Editing an antibody against a bacterial HPt domain

The target is an HPt domain-containing protein from Gammaproteobacteria, possibly just one domain of it, and the binder is an antibody Fv. Every structure and outcome here is a computer prediction, untested in the lab.

Target: MMESSEQRIAALFKSYRDDLPVRIHDLESKWEELKRGWNLPCAAEFDIACHNIAGSAPTFDLPEIGEAARVVERDIKALINGEADFNSAKVNEIDVKMHALRNSLKSSLG

Starting design: VH: EVQLVESGGGLVQPGGSLRLSCAASGFTFSDNTMHWVRQAPGKGLEWVGLILTDYGATIYDPKFQDRATISADNSKNTAYLQMNSLRAEDTAVYYCARQEYWAILYWGQGTLVTVSS VL: DIQMTQSPSSLSASVGDRVTITCRASRDIRNTLNWYQQKPGKAPKVLIYYANRLQEGVPSRFSGSGSGTDYTLTISSLQPEDFATYYCLQHRGGLRTFGQGTKVEIK

Predicted starting complex, target first:
Amino acid sequence: MMESSEQRIAALFKSYRDDLPVRIHDLESKWEELKRGWNLPCAAEFDIACHNIAGSAPTFDLPEIGEAARVVERDIKALINGEADFNSAKVNEIDVKMHALRNSLKSSLG
Amino acid sequence: EVQLVESGGGLVQPGGSLRLSCAASGFTFSDNTMHWVRQAPGKGLEWVGLILTDYGATIYDPKFQDRATISADNSKNTAYLQMNSLRAEDTAVYYCARQEYWAILYWGQGTLVTVSS
Amino acid sequence: DIQMTQSPSSLSASVGDRVTITCRASRDIRNTLNWYQQKPGKAPKVLIYYANRLQEGVPSRFSGSGSGTDYTLTISSLQPEDFATYYCLQHRGGLRTFGQGTKVEIK
């Protein structure tokens, strides 16, 4: 039994899109942990998760999700590198960007 | 510093097979999209395919789908390209490359494969 | 599959000239287009991503424009180091397709 190239690509796209809500939920959970207490191990995991969504989503025709993830990733990298401070103003900025990421998922998949 | 080093090129007879390696350093390999791109002498760039190293999925140009396999070993920070049923027109420099966000950004120096009897 | 038609195949220009290179897709690619520069014996280098965004470290004389099926790379004032071959790459829908390339020669 042979799948056409088109059928195989369509199946990959569906699998990726089905996985995204879980990946974004996990990202949101990591963000809640960081808000309770900044720590580099969790921040590094958060950064990697953002990077993977930002890099892969355009490949699966979801550029808005990719851009929303990249915007969050930039802020987390700045905190990890000591280029910004982890304070209530930065938390609020990242909260807004995390909500934008969630909303991009709804608008892209809904 | 991000580095990608291809190896495994050389002379192969028509109908033969090759396995190219792409050793990566300076970044976390398991979180990336890796590409293979080739260029025949004096010709343009031709995309072969990609692997999403964390997700494990592969996508190929249909031209290569039946005879190319891209894989990765995250424990060795290495991506691979296996190609079978080689023909003279498969003679090319083969690049591996790492995608960053929207662009194929970091490239190896390439490894030459010559298919000749 | 999306076909990419890049033109011209080659051109000659003088230092200081404005150079334009075009790529046309067989269907709408929604700005999923990058521009690459390649010098002889070297790997390609990205100049522009997502149709019009300048890659970090690339001189501002490079710019991208276009939408839908038609895209343009512009070099506003050609420099001696811009002698190279230029490629567009579309990346909509999981597949990638390079244009045929444009060789830019300095007079």

H: and L: mark the antibody's heavy and light chains, each numbered sequentially, and residues without a prefix belong to the target.

The starting design sits on a largely helical surface. In CDR-H2, H:Asp54 forms a salt bridge with Arg23, H:Tyr55 hydrogen bonds to Ser15 and Asp19, and H:Ala57 and H:Ile59 rest against Leu12. In CDR-H3, H:Tyr101 lies across His51, Ala54 and Arg70 and hydrogen bonds to Glu73, while H:Trp102 covers Pro58, Pro63 and Glu67. From the light chain, L:Arg30 and L:Arg92 pair with Asp61 in a target loop, and L:Leu95 meets Ile9. Each step edits the best design so far, the incumbent.

Step 1. What does H:D31N/H:T33I do in CDR-H1? Result: predicted binding is weaker, so the starting design stays. H:Asn31 leans on Asn52 as the aspartate did. H:Ile33 only grazes Gly55, Ser56 and Thr59, where the threonine had no steady contact, and H:Asp54 loses its hydrogen bond to Asn52. The extra bulk seems to offer little in return.

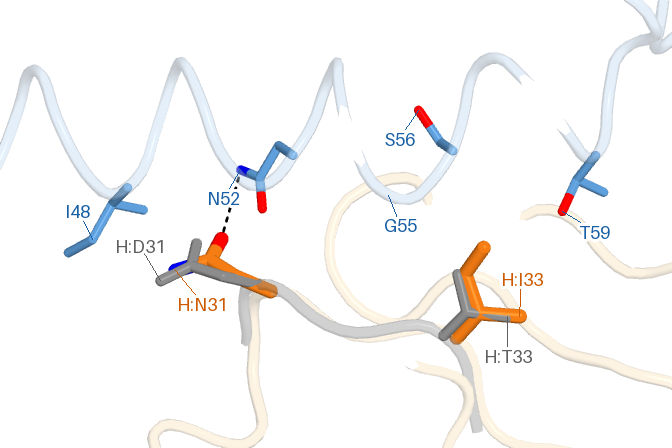
H:D31N/H:T33I near Asn52, Gly55, Ser56 and Thr59, with old side chains in gray, new ones in orange and target residues in blue. The close-ups each come from a single predicted structure, whose polar contacts are dashed; a bond that most other predictions lack is treated as absent in the text.

Step 2. How does CDR-H2 take H:T53P/H:D54E/H:Y55L? Result: predicted binding is stronger, and this becomes the incumbent. H:Leu55 trades the tyrosine's hydrogen bonds for hydrophobic contact with Tyr16 and Phe60. H:Glu54 lacks the Arg23 salt bridge in this model, and position 53 stays off the target, though proline may stiffen the loop. Nearby, H:Asn32 gains a hydrogen bond to His51, and H:Thr33 one to Thr59. No single edit can be credited.

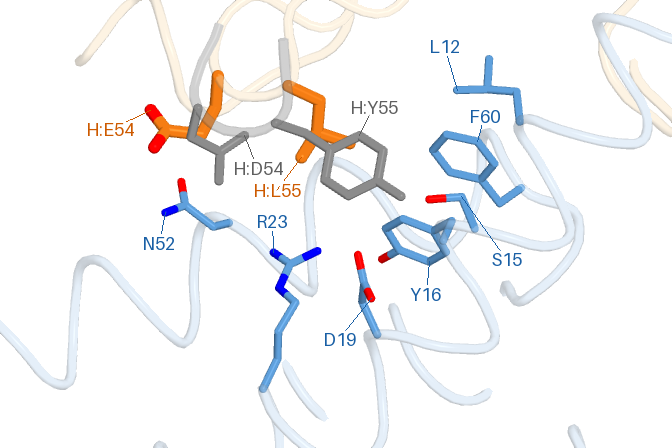
H:Y55L and H:D54E with Tyr16, Arg23, Asn52 and Phe60.

Step 3. What comes of H:L52I/H:Y101S/L:G94R? Result: much weaker predicted binding, with no reliable placement on the target. In the incumbent, H:Leu52 touches Ser56, Thr59 and Phe60, H:Tyr101 lies against Ala54 and Arg70, and L:Gly94 skims Ile9 and Phe13. Serine cannot cover what a ring does, and arginine brings charge to a hydrophobic spot, but the cause is unresolved.

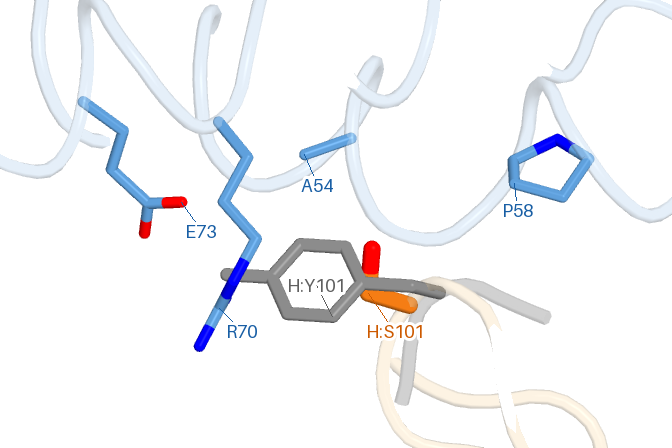
H:Y101S with Ala54, Pro58, Arg70 and Glu73.

Step 4. What about H:D31N/H:T33V? Result: the pair is predicted to bind more strongly and is carried forward. H:Asn31 keeps the aspartate's contact with His51 and adds a backbone hydrogen bond to it. H:Val33 gives up the hydrogen bond to Thr59 and just brushes that residue and Gly55, while L:Tyr50 regains contact with Pro63. Valine may fit better than the isoleucine of step 1, but CDR-H2 has also changed since then.

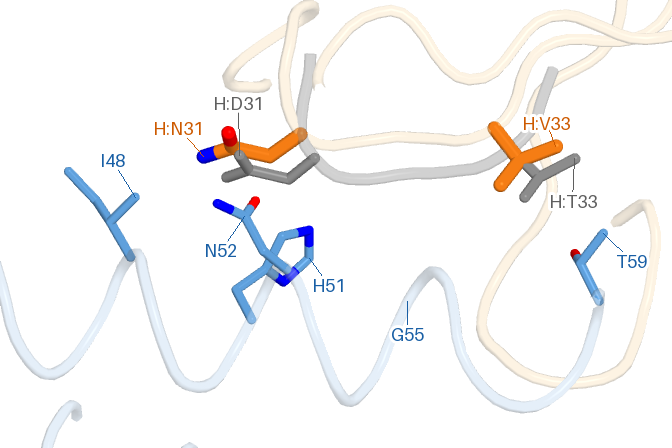
H:D31N/H:T33V with His51, Asn52, Gly55 and Thr59.

Step 5. Where does H:Y101H/L:G94D lead? Result: predicted binding is far weaker, and the model settles on no dependable pose. Histidine is aromatic but shorter than tyrosine, so it may miss the hydrogen bond to Glu73. Aspartate puts a charge where L:Gly94 approaches Phe13 and Thr59. Either could be responsible.

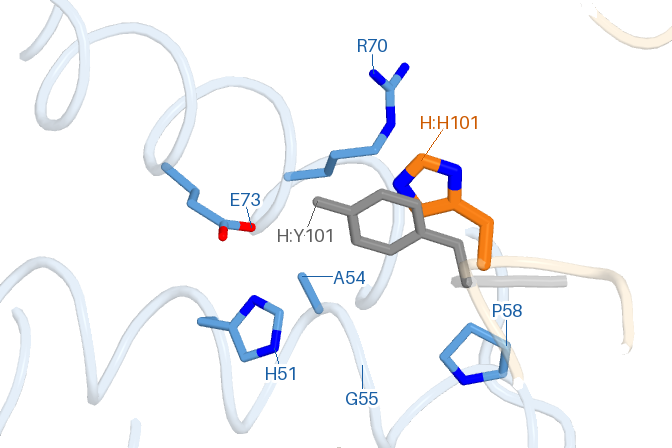
H:Y101H laid onto the earlier design's pose, with Ala54, Arg70 and Glu73.

Step 6. What happens with H:E54W/H:W102K? Result: binding is predicted to weaken. In the current incumbent, H:Glu54 does form a salt bridge with Arg23, which tryptophan exchanges for contact with Asn52 and Ser56. H:Lys102 keeps Pro58 but loses the ring's contacts with Glu67 and Arg70, and it forms no salt bridge to Glu67. A charge pair and a broad surface go together, and both plausibly matter.

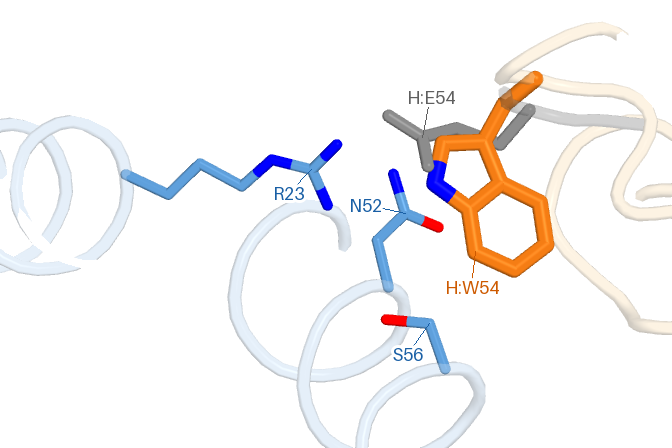
H:E54W with Arg23, Asn52 and Ser56.

Step 7. How does H:L50F/H:L52G/H:L55I fare in CDR-H2? Result: the prediction is for much weaker binding. H:Phe50 makes firmer contact with Thr59 than leucine did, but H:Gly52 has no side chain to reach Ser56 and Phe60. H:Ile55 keeps Phe60 and loses Tyr16, and the backbone bond from H:Asn31 to His51 disappears. The loop probably loses more hydrophobic cover than it gains.

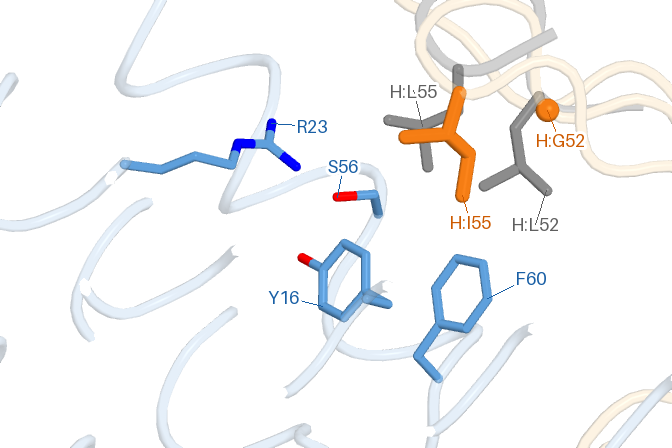
H:L55I and H:L52G with Tyr16, Ser56 and Phe60.

Step 8. What is the effect of H:Y101R/L:R30K? Result: predicted binding is about the same, and the incumbent stands. H:Arg101 loses the tyrosine's contacts with Ala54 and Glu73 but forms a salt bridge with Glu67. It still lies along Arg70, despite their like charges. In CDR-L1, L:Lys30 drops the salt bridge to Asp61. Arginine's length and flat end may let it stand in for a ring.

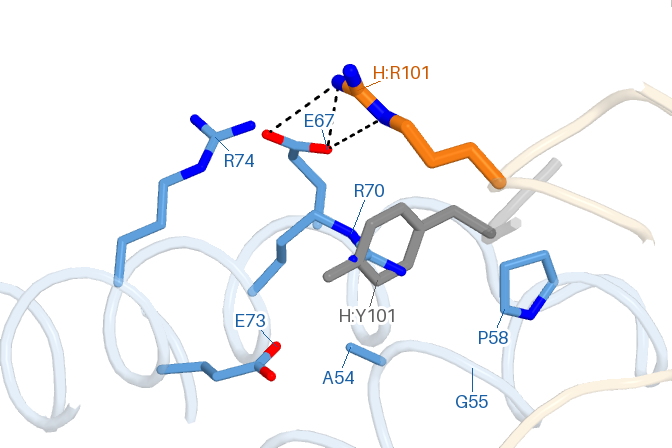
H:Y101R with Ala54, Glu67, Arg70 and Glu73.

Step 9. And H:Y101Q/L:G93P? Result: predicted binding falls sharply, leaving no trustworthy pose. Glutamine lacks the broad face that tyrosine presents to Ala54 and Arg70. In CDR-L3, the backbone of L:Gly93 hydrogen bonds to Asp61, and proline, which is rigid and has no backbone NH, could disrupt that bond.

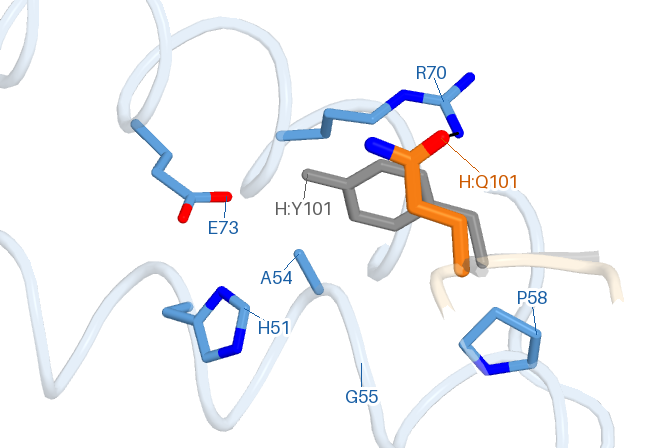
H:Y101Q with Ala54, Arg70 and Glu73.

Step 10. What follows from H:A57P/L:G94A? Result: the variant is predicted to bind far more weakly. H:Pro57 loses alanine's contact with Leu12. L:Ala94 gains contact with Ile9 and Phe13, yet the neighboring bond from L:Gly93 to Asp61 disappears. Both edits restrict the backbone, so altered loop shapes are a possible explanation.

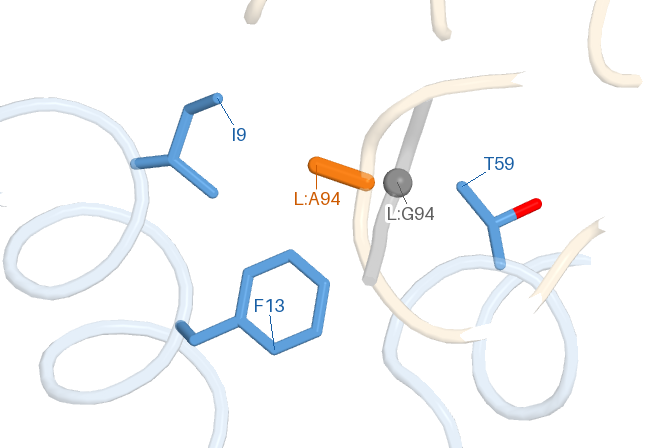
L:G94A with Ile9, Phe13 and Thr59.

Step 11. How does H:N31G/L:G94E turn out? Result: predicted binding is much weaker. H:Gly31 loses the backbone bond to His51 and keeps only a faint touch there and at Asn52. L:Glu94 presses an acidic side chain against hydrophobic Ile9 and Phe13, likely a poor match. H:Leu55 also comes away from Tyr16 and Phe60, and H:Ile59 from Ile9.

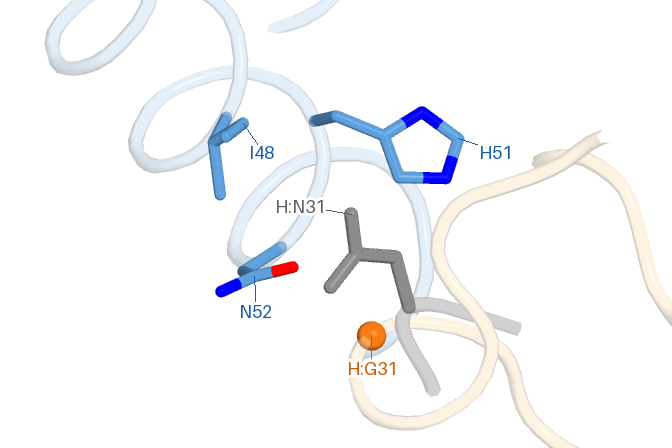
H:N31G with Ile48, His51 and Asn52.

Step 12. What does H:L55F/L:G93D bring? Result: little change in predicted binding, so neither edit is kept. H:Phe55 stays against Tyr16 and swaps Phe60 for Arg23 and Ser56. L:Asp93 preserves the backbone bond to Asp61, though it sets one negative charge near another. Both positions appear to have some latitude, unless a gain at one hides a loss at the other.

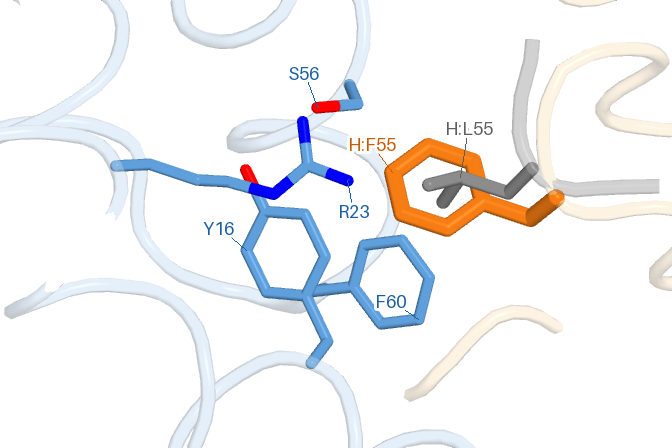
H:L55F with Tyr16, Arg23, Ser56 and Phe60.

Step 13. What about H:Y101N/L:G93A? Result: a large drop in predicted binding. H:Asn101 touches and hydrogen bonds to Arg70 but no longer reaches Ala54 or Glu73. L:Ala93 keeps the backbone bond to Asp61, while H:Asn31 loses its own to His51. Since position 93 accepted aspartate in step 12, the short side chain at 101 is the likelier cause, though it is not isolated.

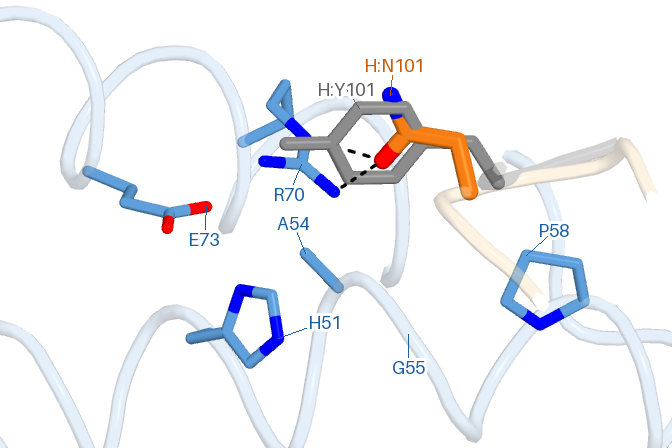
H:Y101N with Ala54, Arg70 and Glu73.

Step 14. How does the design respond to H:I59W/L:R30H/L:G93V? Result: binding is predicted to be far weaker. H:Trp59 keeps isoleucine's contacts with Ile9 and Leu12 and spreads to Phe13, Thr59 and Phe60. L:His30 loses the Asp61 salt bridge, but L:Arg92 gains one, and L:Val93 retains the backbone bond. These contacts do not explain the drop, although crowding by the larger side chains is possible.

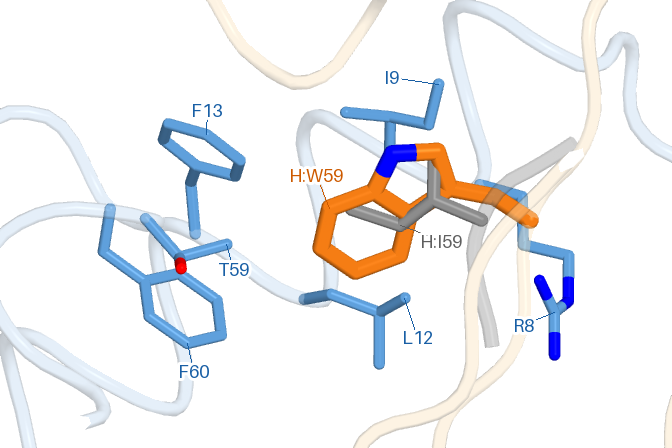
H:I59W with Ile9, Leu12, Phe13, Thr59 and Phe60.

Step 15. What does L:R92F/L:G94T do in CDR-L3? Result: much weaker binding is predicted, with no convincing pose. In the incumbent, L:Arg92 only skims Asp61, and L:Gly94 lightly touches Phe13 and Thr59, so there is little direct contact to lose. The loop may instead depend on a shape that glycine allows and branched threonine resists.

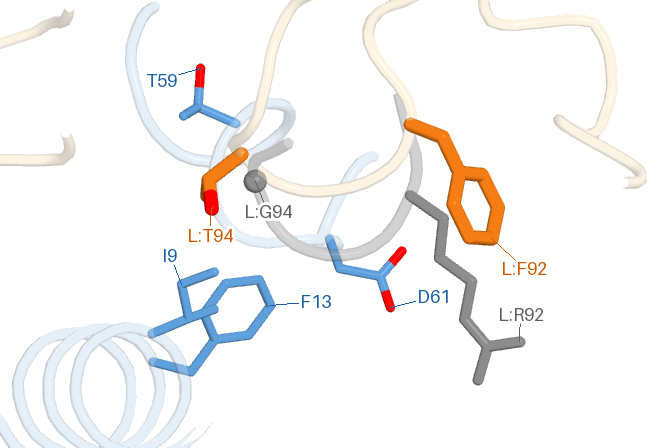
L:R92F/L:G94T with Ile9, Phe13, Thr59 and Asp61.

Step 16. What comes of H:Q99L/H:Y101E in CDR-H3? Result: predicted binding weakens greatly, and the antibody cannot be placed reliably. Leucine cannot make the side-chain hydrogen bond that glutamine can offer Thr59. Glutamate might seem suited to Arg70, but it removes the ring and puts an acid near Glu73, tyrosine's hydrogen bond partner.

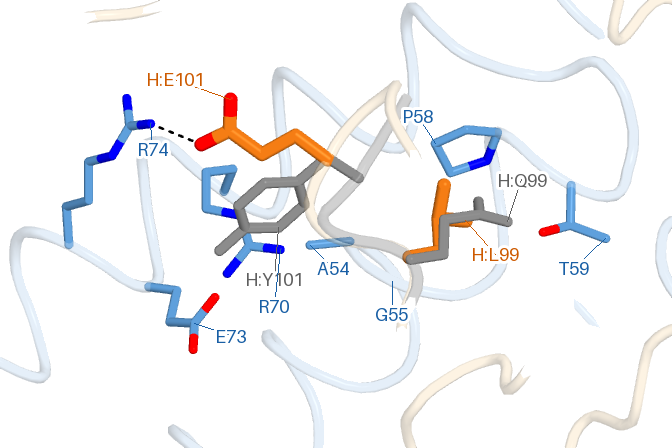
H:Q99L/H:Y101E with Ala54, Thr59, Arg70 and Glu73.

Step 17. Where does H:E100D/L:R30S take the design? Result: predicted binding is stronger, giving a new incumbent. Neither glutamate nor aspartate at H:100 has steady target contact, and L:Ser30 gives up the salt bridge to Asp61. H:Tyr101 regains His51, while H:Leu52 leaves Phe60 and H:Leu55 leaves both Tyr16 and Phe60. The contacts offer no clear explanation, though the shorter acid may help position CDR-H3.

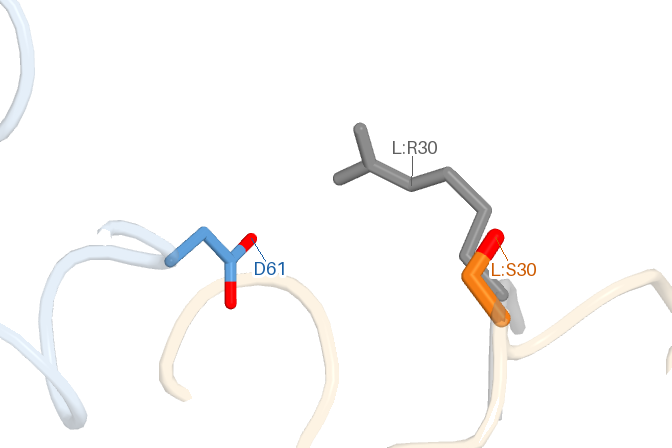
L:R30S with Asp61.

Step 18. What happens with H:I59F/H:W102S/L:G94W? Result: predicted binding is far weaker. H:Phe59 extends beyond Ile9 and Leu12 to Phe13, Thr59 and Phe60. L:Trp94 meets Ile9 and Phe13 and adds a backbone bond to Thr59. However, H:Ser102 loses the tryptophan's hold on Pro58, Glu67 and Arg70, and the hydrogen bonds from H:Gln99 to Thr59 and H:Tyr101 to Glu73 vanish. The added rings apparently cannot make up for a loosened CDR-H3, and may crowd the interface themselves.

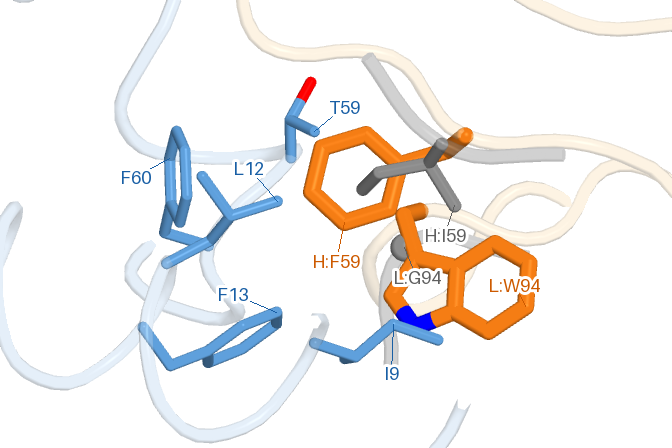
H:I59F and L:G94W with Ile9, Leu12, Phe13, Thr59 and Phe60.

The best design overall comes from step 17 and carries H:D31N/H:T33V/H:T53P/H:D54E/H:Y55L/H:E100D/L:R30S. Its interface is modelled with confidence, and its predicted binding is far stronger than the starting design's.

Final design: VH: EVQLVESGGGLVQPGGSLRLSCAASGFTFSNNVMHWVRQAPGKGLEWVGLILPELGATIYDPKFQDRATISADNSKNTAYLQMNSLRAEDTAVYYCARQDYWAILYWGQGTLVTVSS VL: DIQMTQSPSSLSASVGDRVTITCRASRDISNTLNWYQQKPGKAPKVLIYYANRLQEGVPSRFSGSGSGTDYTLTISSLQPEDFATYYCLQHRGGLRTFGQGTKVEIK

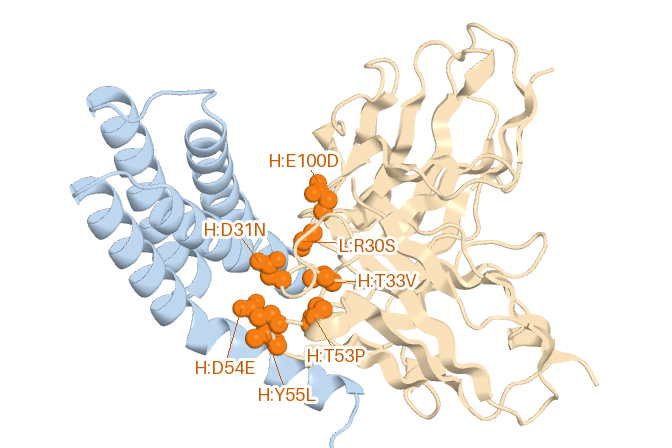
The whole final complex, with the target in pale blue, the binder in pale orange and side chains that differ from the start as orange spheres.

So what does this target want? Every step combines edits, so the lessons for single positions are inferences. The predictions favor large, flat side chains in CDR-H3: H:Tyr101 across His51, Ala54 and Arg70 with its hydrogen bond to Glu73, and H:Trp102 over Pro58, Glu67 and Arg70. Arginine is the only replacement tried at 101 that appears in a variant with comparable predicted binding.

Around that core, they favor polar partners: H:Asn31 and H:Asn32 for Asn52 and His51, H:Gln99 for Thr59, and the acidic H:Glu54 for Arg23. The Ile9 and Leu12 patch suits modest hydrophobic side chains, supplied by H:Ala57, H:Ile59 and L:Leu95. Asp61 is met by the backbone of L:Gly93, and its salt bridge with L:Arg30 appears dispensable.

The predictions argue against smaller side chains at H:101 and H:102, aromatic bulk at H:59, and replacing L:Gly94. Every variant that changes that glycine is predicted to bind far more weakly, even when the new side chain touches more of the target.